# A nanobody against a DUF3906 family protein

The surface covered by this nanobody combined exposed nonpolar side chains, presented by strands and neighboring helices, with a rim rich in acidic residues. It belonged to a DUF3906 family protein from Bacillales, of which the sequence here may be a single domain. All structures and binding effects were computed rather than measured, and may be mistaken.

Target sequence: MEFKIFGVGEDYTTYVVSQTKEEALELCNSLVREEDQTPIEEVSEVSFESSGRFETESGYQEMTFGEFLGKDFVYENPTIICWNE

Starting nanobody: QVQLQESGGGLVQAGGSLRLSCAASGTTLSPIYEGWYRQAPGKQREWVAGIFVTGFTNYADFVKGRFTISRDNAKNTVFLQMNSLKPEDTAVYYCNRRYPKTRREDSPWGKGTQVTVSS

Computed backbone of the complex, before any changes:
Amino acid sequence: MEFKIFGVGEDYTTYVVSQTKEEALELCNSLVREEDQTPIEEVSEVSFESSGRFETESGYQEMTFGEFLGKDFVYENPTIICWNE
Amino acid sequence: QVQLQESGGGLVQAGGSLRLSCAASGTTLSPIYEGWYRQAPGKQREWVAGIFVTGFTNYADFVKGRFTISRDNAKNTVFLQMNSLKPEDTAVYYCNRRYPKTRREDSPWGKGTQVTVSS
Repeated sequence: MEFKIFGVGEDYTTYVVSQTKEEALELCNSLVREEDQTPIEEVSEVSFESSGRFETESGYQEMTFGEFLGKDFVYENPTIICWNE
Repeated sequence: QVQLQESGGGLVQAGGSLRLSCAASGTTLSPIYEGWYRQAPGKQREWVAGIFVTGFTNYADFVKGRFTISRDNAKNTVFLQMNSLKPEDTAVYYCNRRYPKTRREDSPWGKGTQVTVSS
């Protein structure tokens, strides 16, 4: 099952693993009020080599999305994995 | 303003179990992430477990296999089931939530609940 990473939003970006940008957008917009919804134009695909910040036992640290997901990650549904401020 | 209340802590013997709860009030919005953290006296607060709004979970290695995070959306409550407790798990346990389009440093924290594991 092929999946990608999408960044949703430009000022406060939420990162989603999904198959399409439309799926990522629908997920993120379901969590906010109408006035806070993100237009499709603010959704972009990002590389697994791009970085986010994640909670780790060593603190809140920068990692690539590929590192965070790991080799054993199994895609099942659109999933929020990270956000940026 | 969001307020978080942890509960379920206490004194337990090594090998025992506790179930922590974190209830939120002051908002109808769902968080995108909820985390459990702990802090022993004189140490820095450390991340223990997290759950994303979509149900994806992850755990610090020192609790993996022993602790389980879960969420009851209807009650706006997150839980931490702690099994096979060890004296080194002794700490004040805190919950924290991230909401869409907010900064991490502005995220609300609870007041904490004490967990004490005796040998």

Residues were numbered sequentially along each chain, without an antibody numbering scheme. Each candidate carried one swap in the nanobody and was compared with the reference, the best design up to that point.

## Around target E55, W83 and L27

The first candidate, Y33P, replaced a CDR1 tyrosine that lay against target E55 and W83. Predicted affinity decreased sharply. No reliable binding mode emerged, perhaps because proline lacked the broad aromatic face and also constrained the backbone.

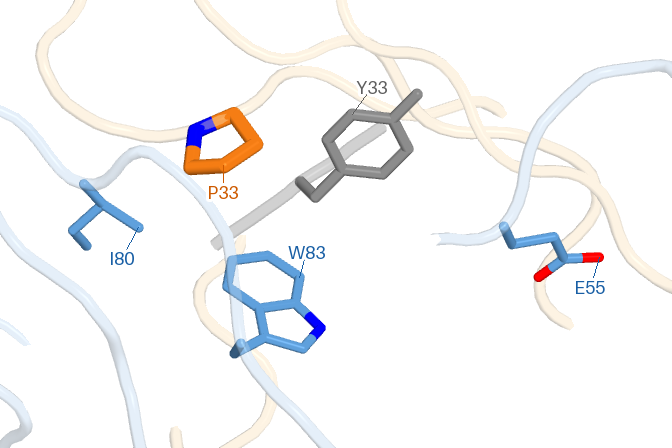
Y33P near target E55 and W83, with the old side chain in gray, the new one in orange and target residues in blue. In every panel, a dashed line is a polar contact in that particular model; the discussion ignores those that don't recur across predictions.

In CDR3, R103L exchanged an arginine touching target Y12 and E85 for leucine. The calculation strongly disfavored it and could not place the nanobody with confidence. A positive charge near the acidic end of the target chain may have mattered.

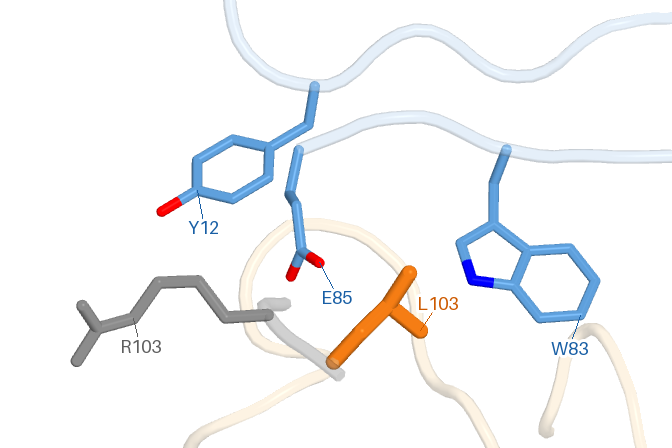
R103L overlaid on the reference pose, near target Y12, W83 and E85.

T54W put tryptophan in place of a CDR2 threonine that rested on target L27 and T79. This was a much poorer predicted binder. Its pose was uncertain, and the large, rigid ring was plausibly too bulky for the site.

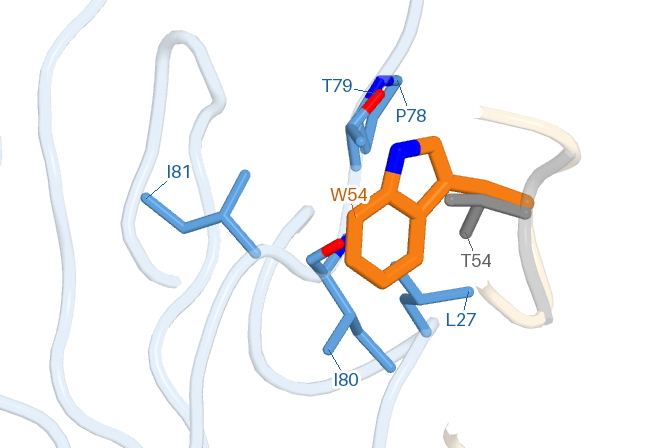
T54W overlaid on the reference pose, near target L27, T79 and I80.

Y33K substituted lysine for the tyrosine that met target E55 and W83. Predicted affinity fell steeply, and no dependable complex formed in the model. Lysine could in principle have paired with E55, but this result and the proline result together suggested that the ring's packing counted for more.

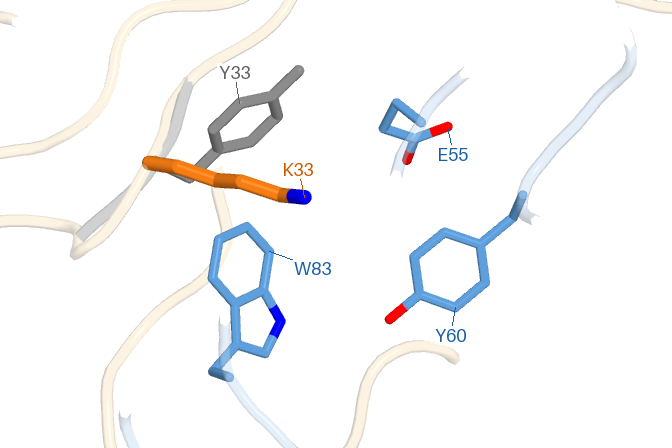
Y33K overlaid on the reference pose, near target E55, Y60 and W83.

With T54M, the threonine against target L27 and T79 became methionine. Predicted affinity increased, and this candidate became the reference. M54 kept the same partners, while contact with target I80 passed from nanobody F52 to V53. A flexible, unbranched, nonpolar chain probably fitted this surface more closely than short threonine, without the bulk of tryptophan.

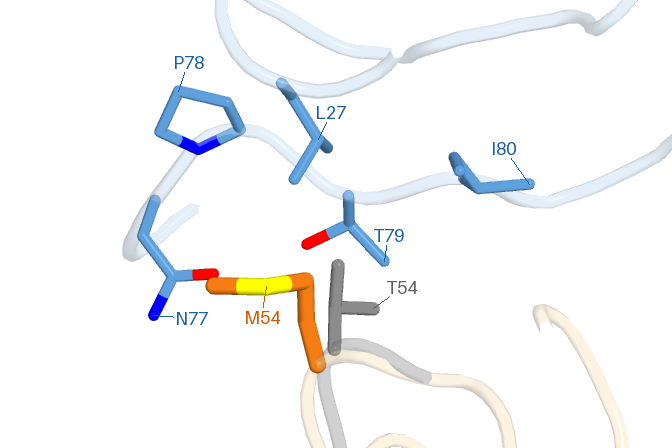
T54M near target L27, T79 and I80.

R98W introduced tryptophan for a CDR3 arginine that leaned on target W83. The swap was heavily disfavored by the calculation. W98 still met W83, and nanobody F52 and R103 gained contact with target I80 and Y12 respectively, but K101 lost its hold on Y12. These shifts did not clearly explain the penalty, although losing a positive charge near target E85 may have contributed.

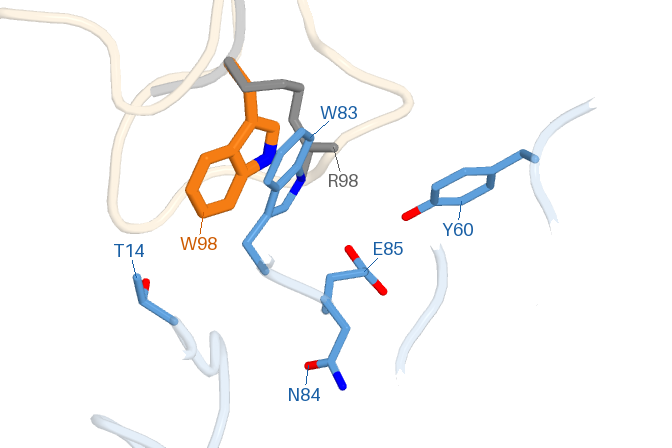
R98W near target T14, W83 and E85.

## Target F68 and the polar rim

F56Y added a hydroxyl to the CDR2 phenylalanine that, in the current reference, lay on target F68. The result was a far poorer predicted binder. Yet Y56 touched both F68 and F73, and nanobody F52 regained target I80, so broader contact was no guarantee of improvement. The hydroxyl may have been costly to strip of water in such nonpolar surroundings.

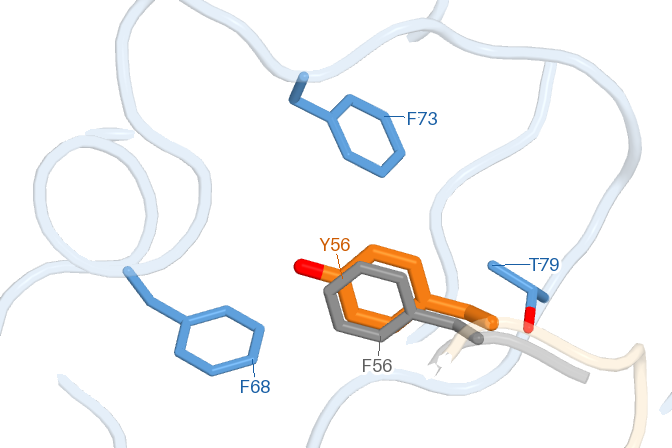
F56Y near target F68, F73 and T79.

R104P altered a CDR3 arginine that formed a salt bridge with target E55, packed against Y60 and hydrogen-bonded to E85 through its own backbone. Predicted affinity decreased greatly, leaving no credible pose. Proline has neither a charge nor a backbone NH, and it may also have bent the loop; the swap could not separate these effects.

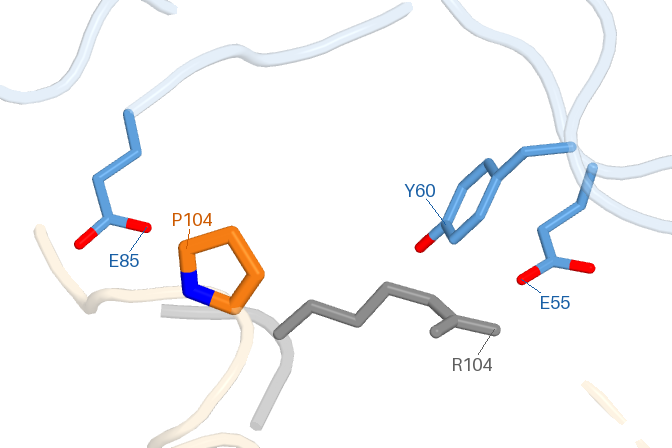
R104P near target E55, Y60 and E85.

F56L replaced the ring on target F68 with a smaller aliphatic side chain. The calculation favored this candidate, which took over as the reference, carrying M54 and L56. Leucine retained the F68 contact and added no partners, so contacts alone did not account for the gain. Taken with the tyrosine result, it suggested a preference for a compact, wholly nonpolar group.

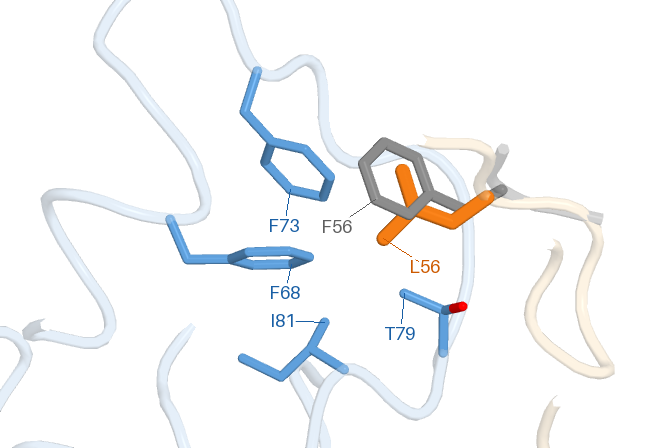
F56L near target F68, F73 and I81.

K101R changed a CDR3 lysine that lay along target Y12 and D36 and hydrogen-bonded to T38 and the D36 backbone. Predicted affinity dropped markedly, and the binding mode became uncertain. Since the charge was preserved, the site seemed sensitive to geometry: arginine's wide, flat guanidinium may not have fitted where lysine's small ammonium group did.

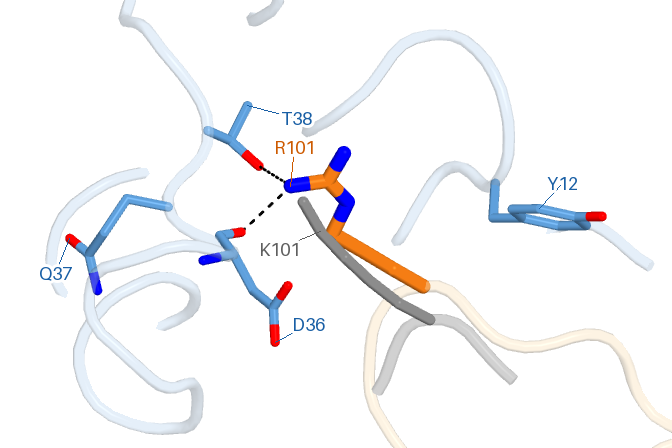
K101R near target Y12, D36 and T38.

## CDR2 on the nonpolar patch

M54T restored threonine at the contact with target L27 and T79, now alongside nanobody L56. This made a much poorer predicted binder, and methionine was retained. Threonine reached the same two residues, so the difference presumably lay in how well each side chain filled the space. The preference for methionine held with either phenylalanine or leucine at position 56.

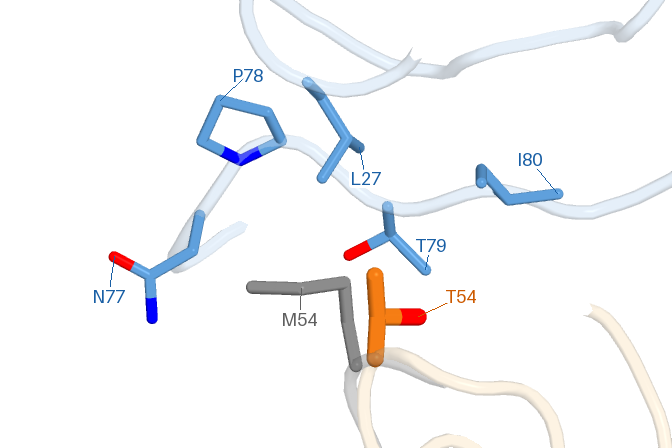
M54T near target L27, T79 and I80.

F52L put leucine in place of the CDR2 phenylalanine that spanned target F68, I81 and W83. It was strongly disfavored by the calculation, which found no convincing pose. Leucine was probably too small to bridge these residues, even though the same exchange had been favored at position 56.

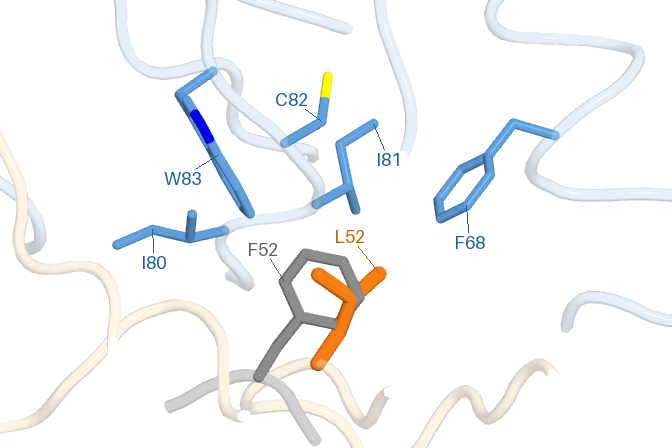
F52L near target F68, I81 and W83.

F52E brought a carboxylate to that same contact with target F68, I81 and W83. Predicted affinity decreased by a wide margin. The complex could not be modelled reliably, consistent with the cost of burying a charge among nonpolar groups on an already acidic target.

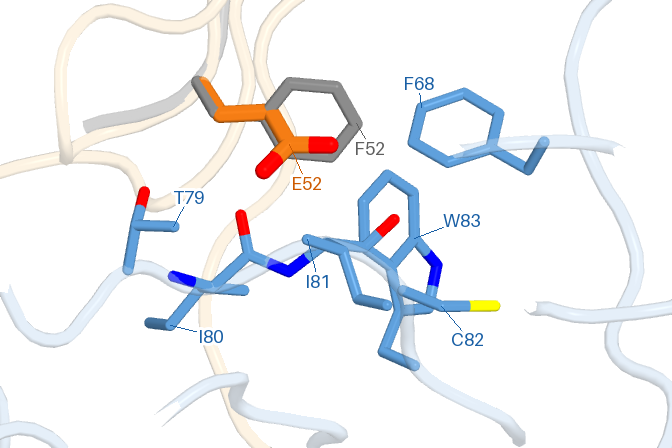
F52E overlaid on the reference pose, near target F68, I81 and W83.

F52H offered target F68, I81 and W83 an imidazole instead of the phenyl ring. This too was a far poorer predicted binder. The nanobody adopted a different pose, in which H52 hydrogen-bonded to the backbone of target E55 and touched T56 and F68. Across these swaps, the site appeared to need a side chain that was both large and nonpolar.

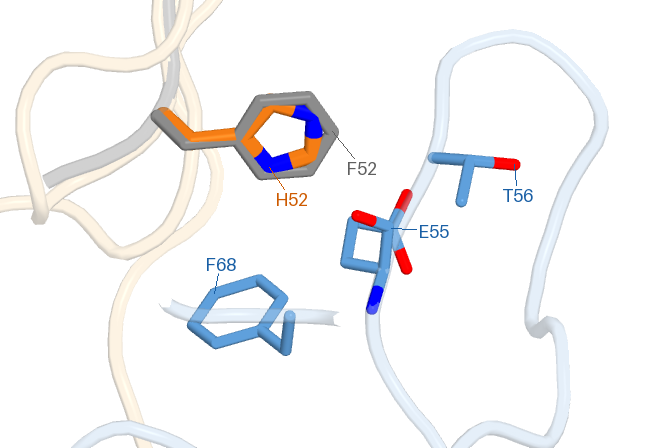
F52H with the reference superposed on the candidate's pose, near target E55, T56 and F68.

## CDR3 beside target Y12 and V32

K101N substituted asparagine for the lysine engaged with target Y12, D36 and T38. The calculation disfavored it severely and gave no trustworthy placement. Asparagine can donate hydrogen bonds, but it was neutral and probably too short to reach the lysine's partners.

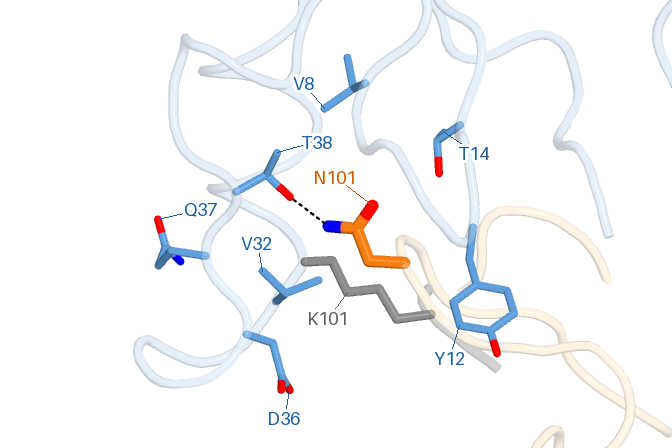
K101N near target Y12, D36 and T38.

K101G removed the side chain that met target Y12, D36 and T38 altogether. A large decrease in predicted affinity followed, again without a settled pose. The results for arginine, asparagine and glycine all fitted a need for lysine's particular combination of reach and a compact charged tip.

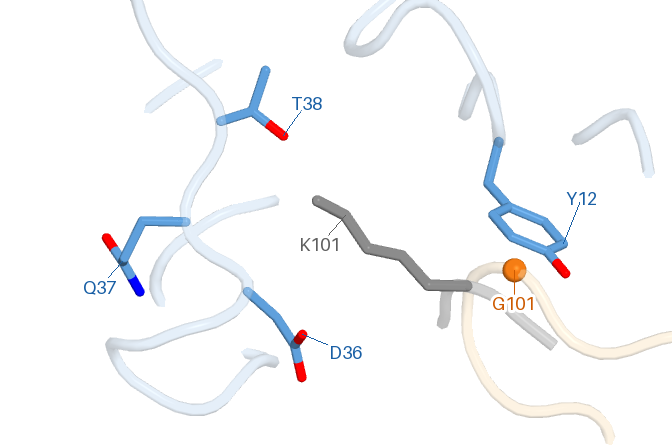
K101G overlaid on the reference pose, near target Y12, D36 and T38.

R103Y placed tyrosine where arginine, in this reference, only grazed target Y12 and E85. The candidate was a much poorer predicted binder, with no well-defined pose. Such light contacts did not explain so large a loss, which may instead have reflected longer-range attraction to the acidic rim.

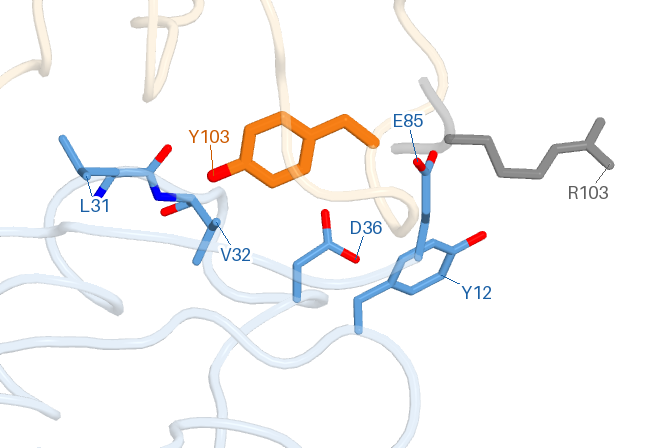
R103Y overlaid on the reference pose, near target Y12, D36 and E85.

R103W set a larger ring at the same glancing contact with target Y12 and E85. Predicted affinity declined steeply, and the placement was again doubtful. Leucine, tyrosine and tryptophan differed in shape but all removed the charge, which supported an electrostatic role for R103 without proving it.

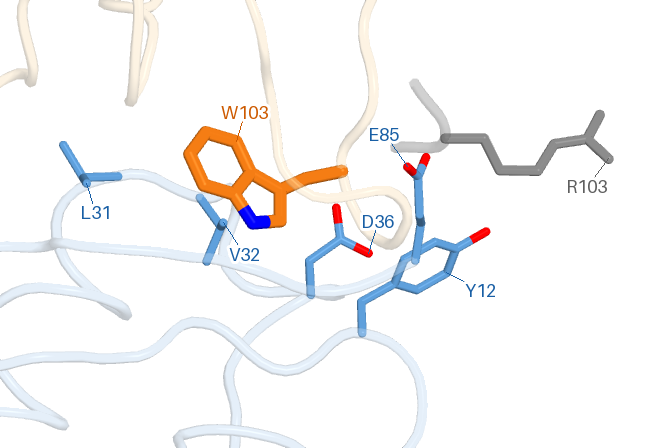
R103W overlaid on the reference pose, near target Y12, D36 and E85.

P100A exchanged a CDR3 proline resting on target L31 and V32 for alanine. This was a better predicted binder and became the reference. A100 only brushed target T14 and V32, but nanobody L29 now met V32, and R103 settled against Y12. Removing the proline ring may have allowed neighboring residues to seat more closely.

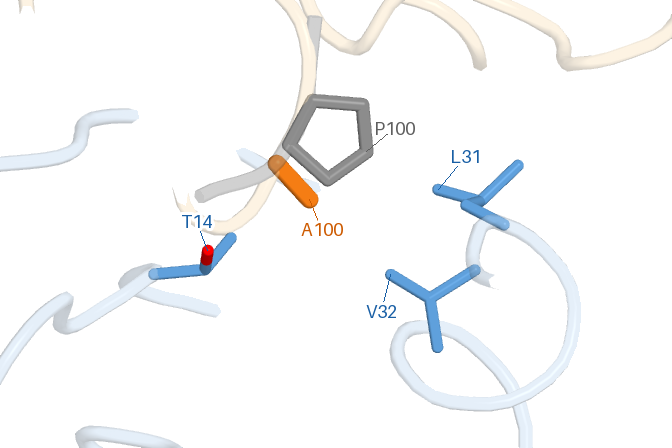
P100A near target T14, L31 and V32.

## The interface as a whole

The best design combined T54M, F56L and P100A. It was a far better predicted binder than the starting nanobody, and its interface was modelled with confidence.

Final nanobody: QVQLQESGGGLVQAGGSLRLSCAASGTTLSPIYEGWYRQAPGKQREWVAGIFVMGLTNYADFVKGRFTISRDNAKNTVFLQMNSLKPEDTAVYYCNRRYAKTRREDSPWGKGTQVTVSS

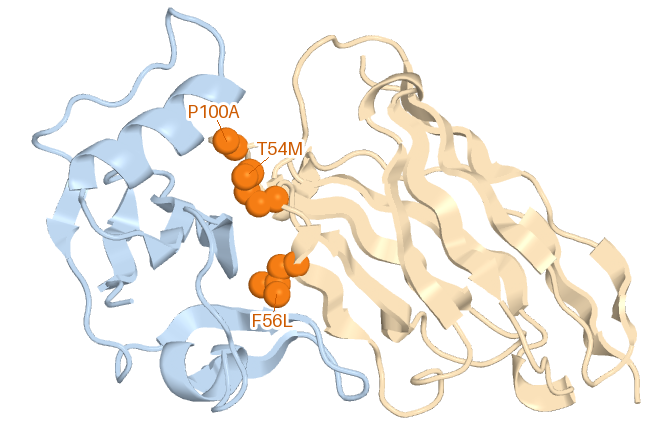
The final complex, with the target in pale blue, the nanobody in pale orange and the side chains that differ from the start as orange spheres.

On the target's nonpolar patch, the predictions favored side chains matched in size to each site. Nanobody F52 supplied a large, nonpolar ring across target F68, I80, I81 and W83, and Y33 an aromatic face against E55 and W83. Beside them, flexible methionine suited position 54, on target L27 and T79, and compact leucine suited position 56, on F68. Small alanine was preferred to proline at position 100.

At the acidic rim, the predictions favored keeping CDR3's positive residues: K101 at target Y12, D36 and T38, R103 beside Y12, and R98 and R104, which in the final model formed salt bridges with E85 and E55 respectively. Framework residues Y37, W47 and A60 to F62 covered target E55 to E57, but their preferences went untested.

The changes to avoid, by these predictions, were smaller or polar residues at nanobody position 52, tryptophan or threonine at 54, tyrosine at 56, loss of the ring at 33, and replacement of the CDR3 lysine or arginines, even by arginine in place of K101.